Biochemist: The site on TIP41-like protein poses a chemical problem: its strands offer backbone groups needing hydrogen-bond partners, amid both greasy and charged side chains. A minibinder has to accommodate all of these.

The target is: MVFYKNSLKLIHEQGAVLEFNAMDALKCVKEIDPTLKVDCAEEWQVTRPGALLEEKFKPFDWTFSSNYQGTMNEHFREEDSEEGINFDKLMQREPIIFSSEVSLFEDELHDHGVSSCTVKIRVMPSGYYILLRFFLRVDNVLMRMHDTRFHYEIENNYIMKEFTT

The starting binder, our first reference, is: MRKKIKIRFTHDNFKEVVEEALDELEEEVDDDDIKEAIKEIKEYLKDHPQAKVLVIFQNQRGGKYYYLLILIFIKIN

A model of the two together, with the target as the first chain:
Amino acid sequence: MVFYKNSLKLIHEQGAVLEFNAMDALKCVKEIDPTLKVDCAEEWQVTRPGALLEEKFKPFDWTFSSNYQGTMNEHFREEDSEEGINFDKLMQREPIIFSSEVSLFEDELHDHGVSSCTVKIRVMPSGYYILLRFFLRVDNVLMRMHDTRFHYEIENNYIMKEFTT
Amino acid sequence: MRKKIKIRFTHDNFKEVVEEALDELEEEVDDDDIKEAIKEIKEYLKDHPQAKVLVIFQNQRGGKYYYLLILIFIKIN
């Protein structure tokens, strides 16, 4: 299911717009290893002892991932940083104005797993914190999770982004 | 390997960008009450130049669409 009307948009004072939407998230879904077909290993496909079916579970092309990290307009410039997100500052007792989650897409993989792309936001007087998560689980085969974190503080003219490759 | 990226802003024109985004949202929505809320936010911003971020959150739950607009400010000295 694709939630094409779900979105999160952040418009900053310098004309910089960061957006999370379903269609752009889907454009970033790529097959990571096309040689890794999910034919479900023999021990995972066996439904009964001694049963070998000519129509085994077909290979699944669900070895994909997503590198979606939000949609940005032309008023941003990215650069490598020595410093990361200051998580100690995020753990301080600051009131939370708003906290919620929006789903961009999710799929049950024909009952063989789950894939999802979700955005969580926490808005505070000092700024905001965002977790963008792509999650894929193919039952008995693999699990992938790719998190991208954003932290904006209103004193700054930049957003910190942090993720693992 | 953990990647740490600083995403720098390259312009400084909050009112114009927010007004453009609100105009786009107003064209997309079919709900007159939400259109009126957008007009109220535009009027509010005329008197509050200290606003730093507008958050527009759109979500569907149970067949209903929700719009939430949040303005974040710097404390005025």

Structural biologist: Its first and second strands pair with target strands. All structures and binding effects here are computed, not measured.

Biochemist: Is binding worse or better with the binder edits p.Phe9Asn, p.Val17Leu, p.Val53Asp and p.Ile72Met?

Structural biologist: Predicted worse, with no reliable pose. In the reference, binder Phe9 and Val53 both lie against target His12 and Tyr152. Polar replacements may be costly to bury there.

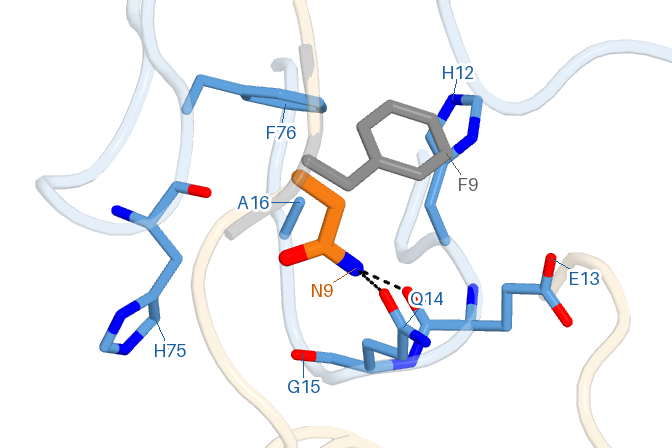
The p.Phe9Asn site near target His12, Ala16 and Phe76, with the old side chain gray, the new orange and target residues blue. Dashes in these pictures mark polar contacts in a single prediction; a bond that most other predictions lack is treated as absent in the text.

Biochemist: What would you expect from p.Arg8Asn, p.Gln60Thr and p.Tyr65Trp?

Structural biologist: Expect roughly unchanged binding. Binder Asn8 replaces a salt bridge to target Glu79 with a hydrogen bond. Thr60 adds a bond to target Asn6, while Trp65 leaves target Lys5. These trades may cancel.

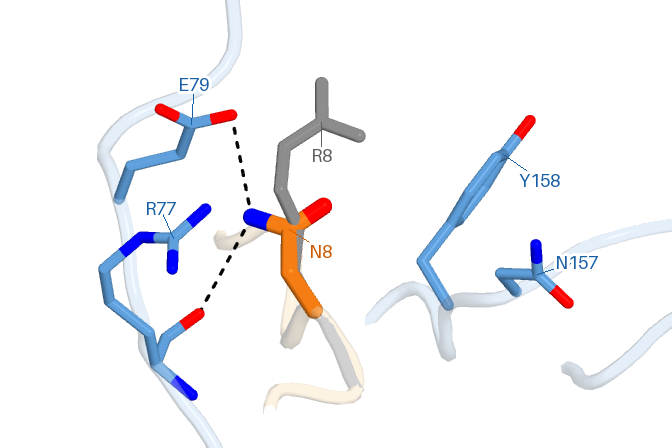
The p.Arg8Asn edit beside target Arg77 and Glu79.

Biochemist: Any binding benefit from p.Arg8Met, p.Phe9Leu, p.Thr10Tyr and p.Val17Tyr?

Structural biologist: No predicted benefit, no harm. Binder Met8 loses the salt bridge but escapes the like charge of target Arg77, and Leu9 keeps most of phenylalanine's contacts. Tyr10 stops hydrogen-bonding to target His75 as Tyr17 starts.

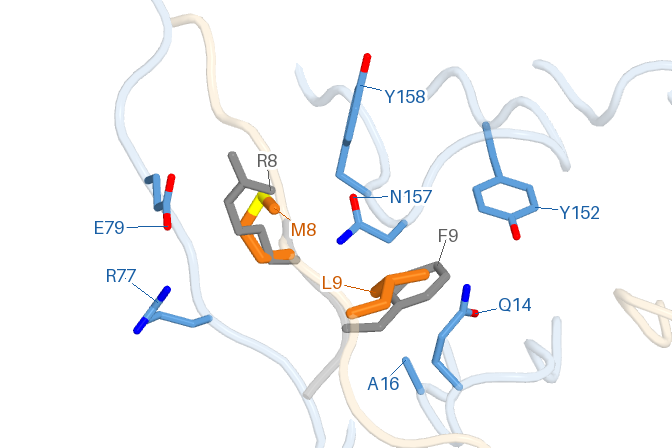
The p.Phe9Leu and p.Arg8Met edits near target Ala16, Glu79 and Tyr158.

Biochemist: Verdict on p.Ile7Leu, p.Gln58Arg and p.Phe73Pro?

Structural biologist: Beneficial, by prediction, so this becomes the reference. Binder Leu7 occupies the same largely hydrophobic pocket, formed by target Met72, Phe76, Phe150 and Ile159. Arg58, in the second strand, reaches target Lys5's backbone, while Pro73 remains peripheral. No single edit can take the credit.

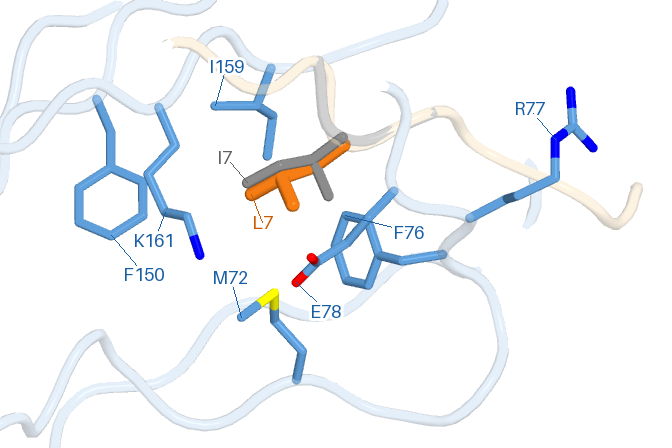
The p.Ile7Leu edit among target Met72, Phe76, Phe150 and Ile159.

Biochemist: Is binding worse or better with p.Ile56Leu, p.Arg58Ala and p.Asn59Gln?

Structural biologist: Neither; predicted unchanged. Binder Ala58 loses target Lys5 and Gln59 loses target Asn6, but positions 56 and 58 keep their backbone bonds to target Lys9 and Ser7. Strand pairing seems to matter more than these side chains.

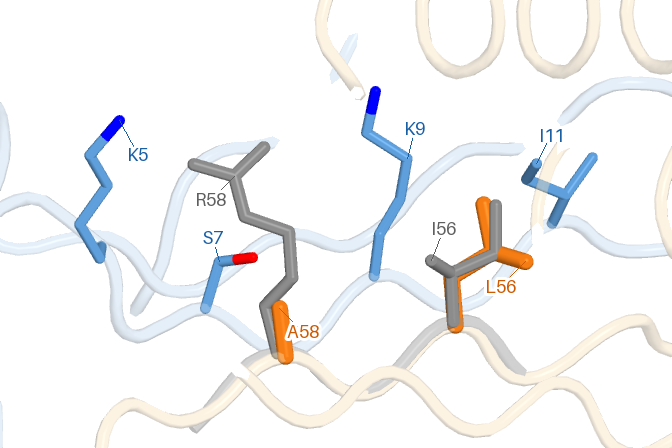
The p.Arg58Ala and p.Ile56Leu edits opposite target Lys5, Ser7 and Lys9.

Biochemist: What would you expect from p.Arg2Thr, p.Asp12Gly, p.Asn13Asp and p.Phe57Ile?

Structural biologist: Expect much stronger binding; this is the new reference. Binder Ile57 keeps target Leu8 and Phe98 but releases Ser100, Glu101 and Val102. Thr2 trades a salt bridge with target Glu162 for a hydrogen bond to Thr164. In the binder's loop, Asp13 gains a backbone bond to target Gln14, perhaps helped by flexible Gly12. The contacts alone don't explain so large a gain.

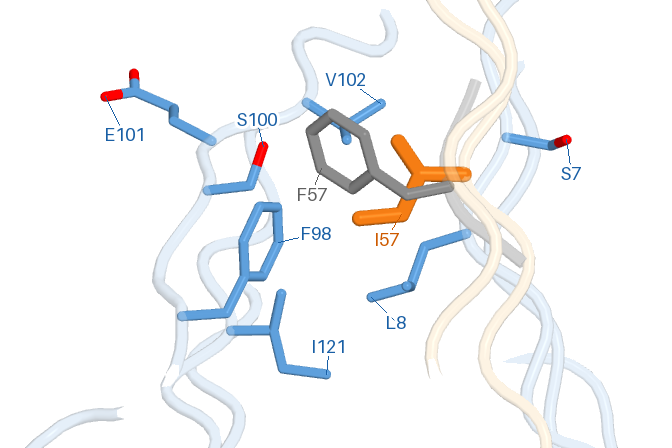
The p.Phe57Ile edit beside target Leu8, Phe98 and Val102.

Biochemist: Any binding benefit from p.Lys6Gly, p.His11Phe, p.Val18Asp and p.Gln60Asn?

Structural biologist: None. It's a large predicted liability, without a dependable pose. Binder Lys6 lies across target Tyr158 and Met160 in the reference; glycine removes that side chain and favors strands poorly. Asp18 puts charge where valine meets target Ile11. Either could hurt.

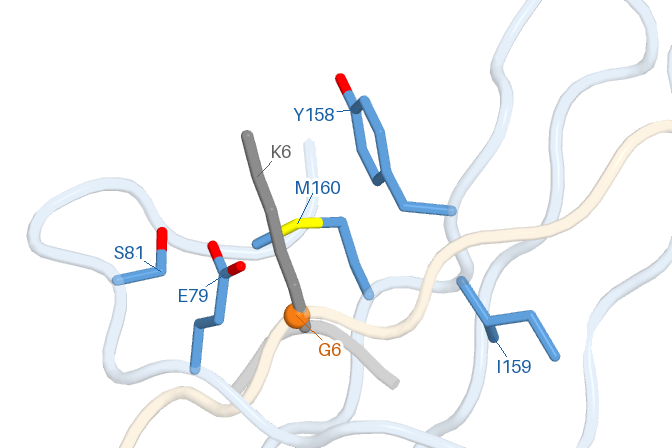
The p.Lys6Gly site near target Glu79, Tyr158 and Met160.

Biochemist: Verdict on p.Arg8Ser, p.Val18Pro and p.Leu54Val?

Structural biologist: Strongly detrimental, as modelled. Binder Ser8 keeps only its backbone bond to target Arg77, and both Pro18 and Val54 lose side-chain contact with target Ile11. Since losing Arg8 is tolerated in other variants, I suspect the uncovered Ile11, or proline distorting the binder's helix.

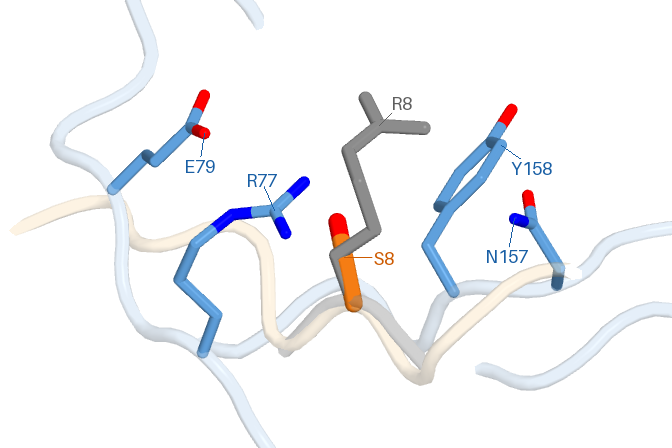
The p.Arg8Ser edit near target Arg77, Glu79 and Tyr158.

Biochemist: Is binding worse or better with p.Lys4Ile, p.Ile5Leu, p.Phe9Pro and p.Asn59Lys?

Structural biologist: Predicted worse. Binder Pro9, lacking an amide hydrogen, loses the backbone bond to target Asn157 and also leaves Tyr152. Ile4 stays paired with target Ser81, Leu5 shifts from target Glu78 to Asp80, and Lys59 bonds to target Ser100. Which change costs most is unclear.

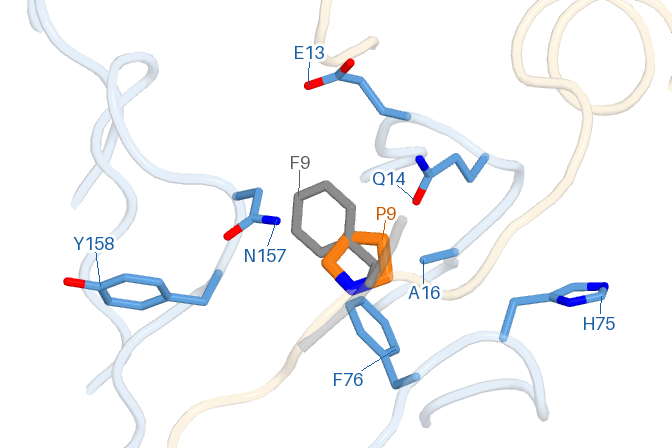
The p.Phe9Pro edit near target Ala16, Phe76 and Asn157.

Biochemist: What would you expect from p.Arg8Lys, p.Phe9Tyr, p.Lys52Leu and p.Leu54Val?

Structural biologist: Expect weaker binding, likely. The binder's first strand slips out of register: Lys8 pairs with target His75 instead of Arg77, and Tyr9 hardly reaches the target. Leu52 forfeits the salt bridge to target Glu13, and Val54 again loses side-chain contact with target Ile11.

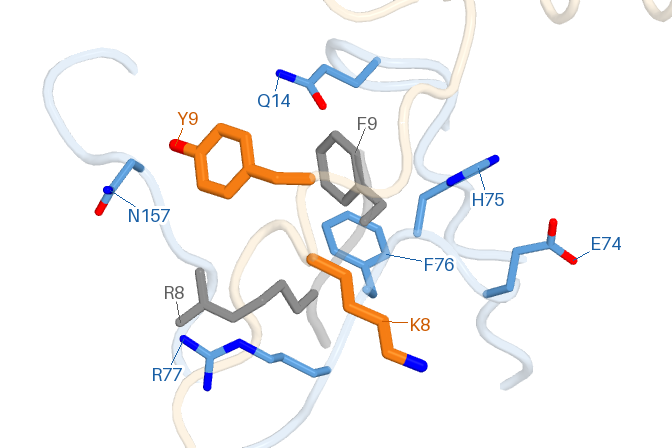
The p.Phe9Tyr and p.Arg8Lys edits near target His75, Phe76 and Arg77, with the old binder laid onto the new pose.

Biochemist: Any binding benefit from p.His11Asn, p.Asp13Asn and p.Arg58Tyr?

Structural biologist: None; the predicted loss is large. Binder Tyr58 abandons pairing with target Ser7 to lie against Leu8 and Phe98, and Leu54 unpairs from target Ile11, suggesting a displaced second strand. Asn11 gains a bond to target His75, but Asn13 loses its bond to target Gln14.

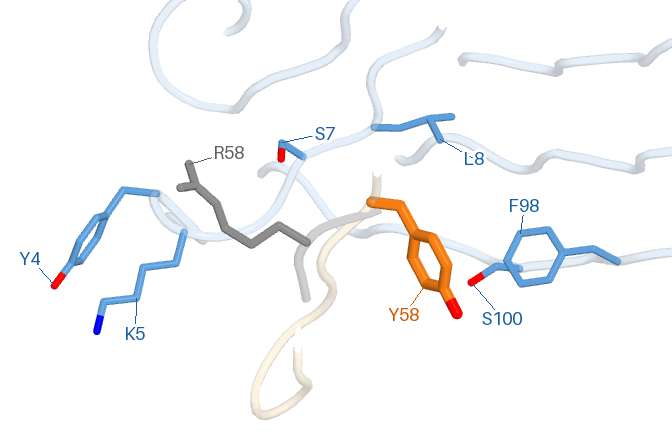
The p.Arg58Tyr edit near target Ser7, Leu8 and Phe98.

Biochemist: Verdict on p.Leu7Asn, p.Val55Thr, p.Ile56Phe and p.Arg58Ala?

Structural biologist: Strongly detrimental in the prediction, with no trustworthy pose. Binder Asn7 would bring an amide into the hydrophobic pocket, and Thr55 a hydroxyl against target Leu10. Burying those groups is a plausible cause, as Ala58 is tolerated elsewhere.

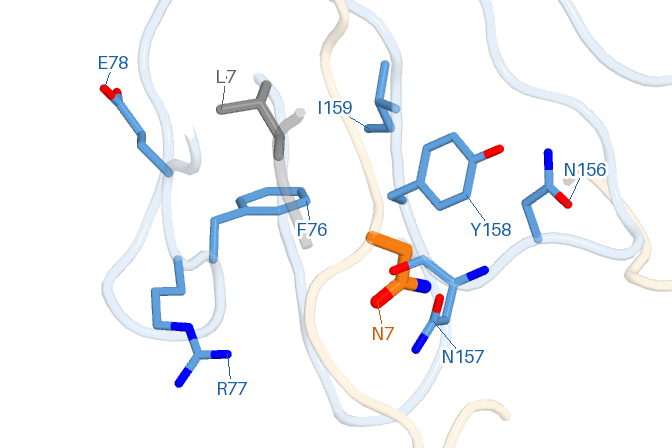
The p.Leu7Asn edit near target Phe76 and Ile159, with the variant laid onto the earlier design's pose.

Biochemist: Is binding worse or better with p.Lys4Asn, p.Phe9Pro and p.Val55Ile?

Structural biologist: Predicted better, making this the reference. Binder Ile55 keeps target Leu10 and extends to Ile121, while Asn4 stays paired with target Ser81. Pro9 again loses target Asn157, but now its backbone bonds to Gln14. Proline appears in both a gain and a loss, so its companions probably matter.

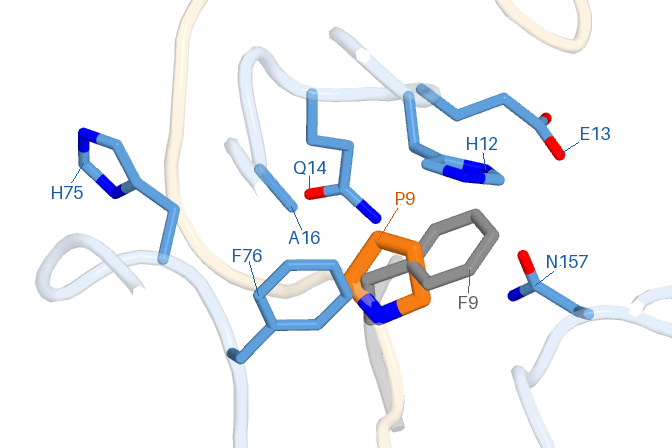
The p.Phe9Pro edit beside target Gln14, Ala16 and Phe76.

Biochemist: What would you expect from p.Ile55Phe, p.Arg58His and p.Gln60Pro?

Structural biologist: Expect much weaker binding. Binder Phe55 reaches further, to target Val123 and Tyr128, but may crowd the interface. His58 stays paired with target Ser7, whereas Pro60 and the neighboring Asn59 lose their hydrogen bonds to target Asn6.

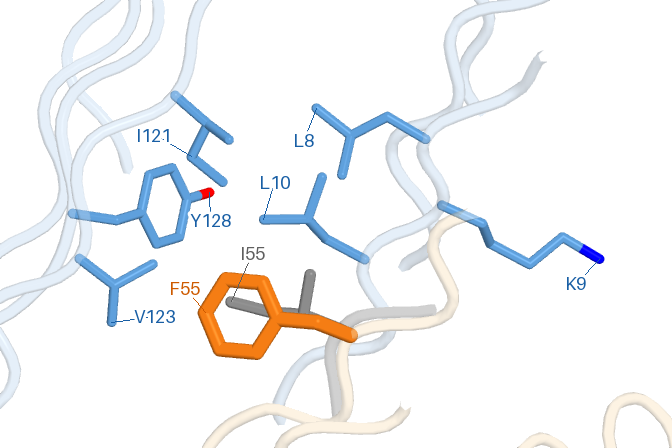
The p.Ile55Phe edit among target Leu10, Ile121, Val123 and Tyr128.

Biochemist: Any binding benefit from p.Leu7Phe, p.Ala21Val, p.Lys52Val and p.Gln60Glu?

Structural biologist: None. It's a predicted liability. Binder Phe7 loses side-chain contact with target Phe150 and Ile159, suggesting a poorer pocket fit. Val52 gives up both the salt bridge and backbone pairing with target Glu13. Val21 gains contact with target Lys9 and Ile11, and Glu60 keeps its bond to target Asn6.

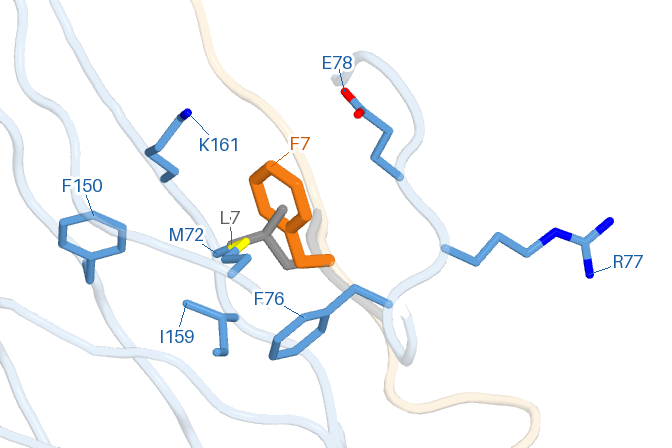
The p.Leu7Phe edit near target Met72, Phe76, Phe150 and Ile159.

Biochemist: Which design comes out best?

Structural biologist: The reference that adds p.Lys4Asn, p.Phe9Pro and p.Val55Ile to the two earlier sets of gains. It is predicted to bind far better than the start, with a confidently modelled interface.

Its sequence is: MTKNIKLRPTHGDFKEVVEEALDELEEEVDDDDIKEAIKEIKEYLKDHPQAKVLIIIRNQRGGKYYYLLILIPIKIN

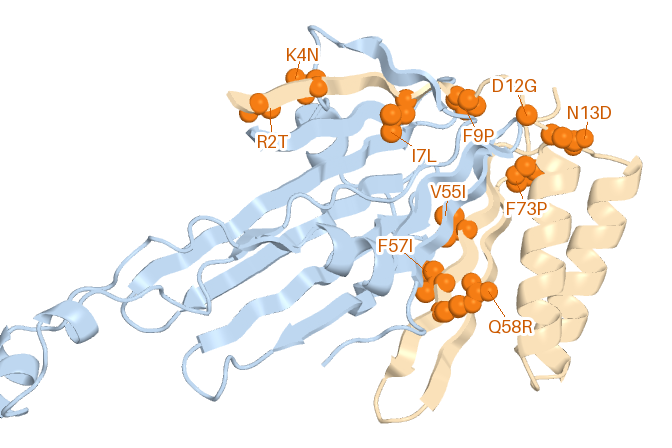
The final complex, target pale blue and binder pale orange, with side chains that differ from the start as orange spheres.

Biochemist: What does this target want from a binder?

Structural biologist: The predictions favor two strands held in register, one running between target Arg77 to Ser81 and Ile159 to Thr165, the other along Ser7 to Glu13, with a loop bonding to target Gln14.

On the binder, they favor leucine at 7 for the hydrophobic pocket, isoleucine at 55 against target Leu10 and Ile121, and isoleucine at 57 against target Leu8 and Phe98. They also favor keeping Lys6 across target Tyr158 and Met160, Lys52 opposite target Glu13, Val18 against target Ile11, and Leu54 paired with that same residue. Positions 8, 9 and 58 accept some variety, depending on accompanying edits.

Because edits come in groups, the warnings are inferences: avoid polar or aromatic side chains at 7 and 55, charge at 18 or 53, proline at 18, and anything that shifts the strand pairing.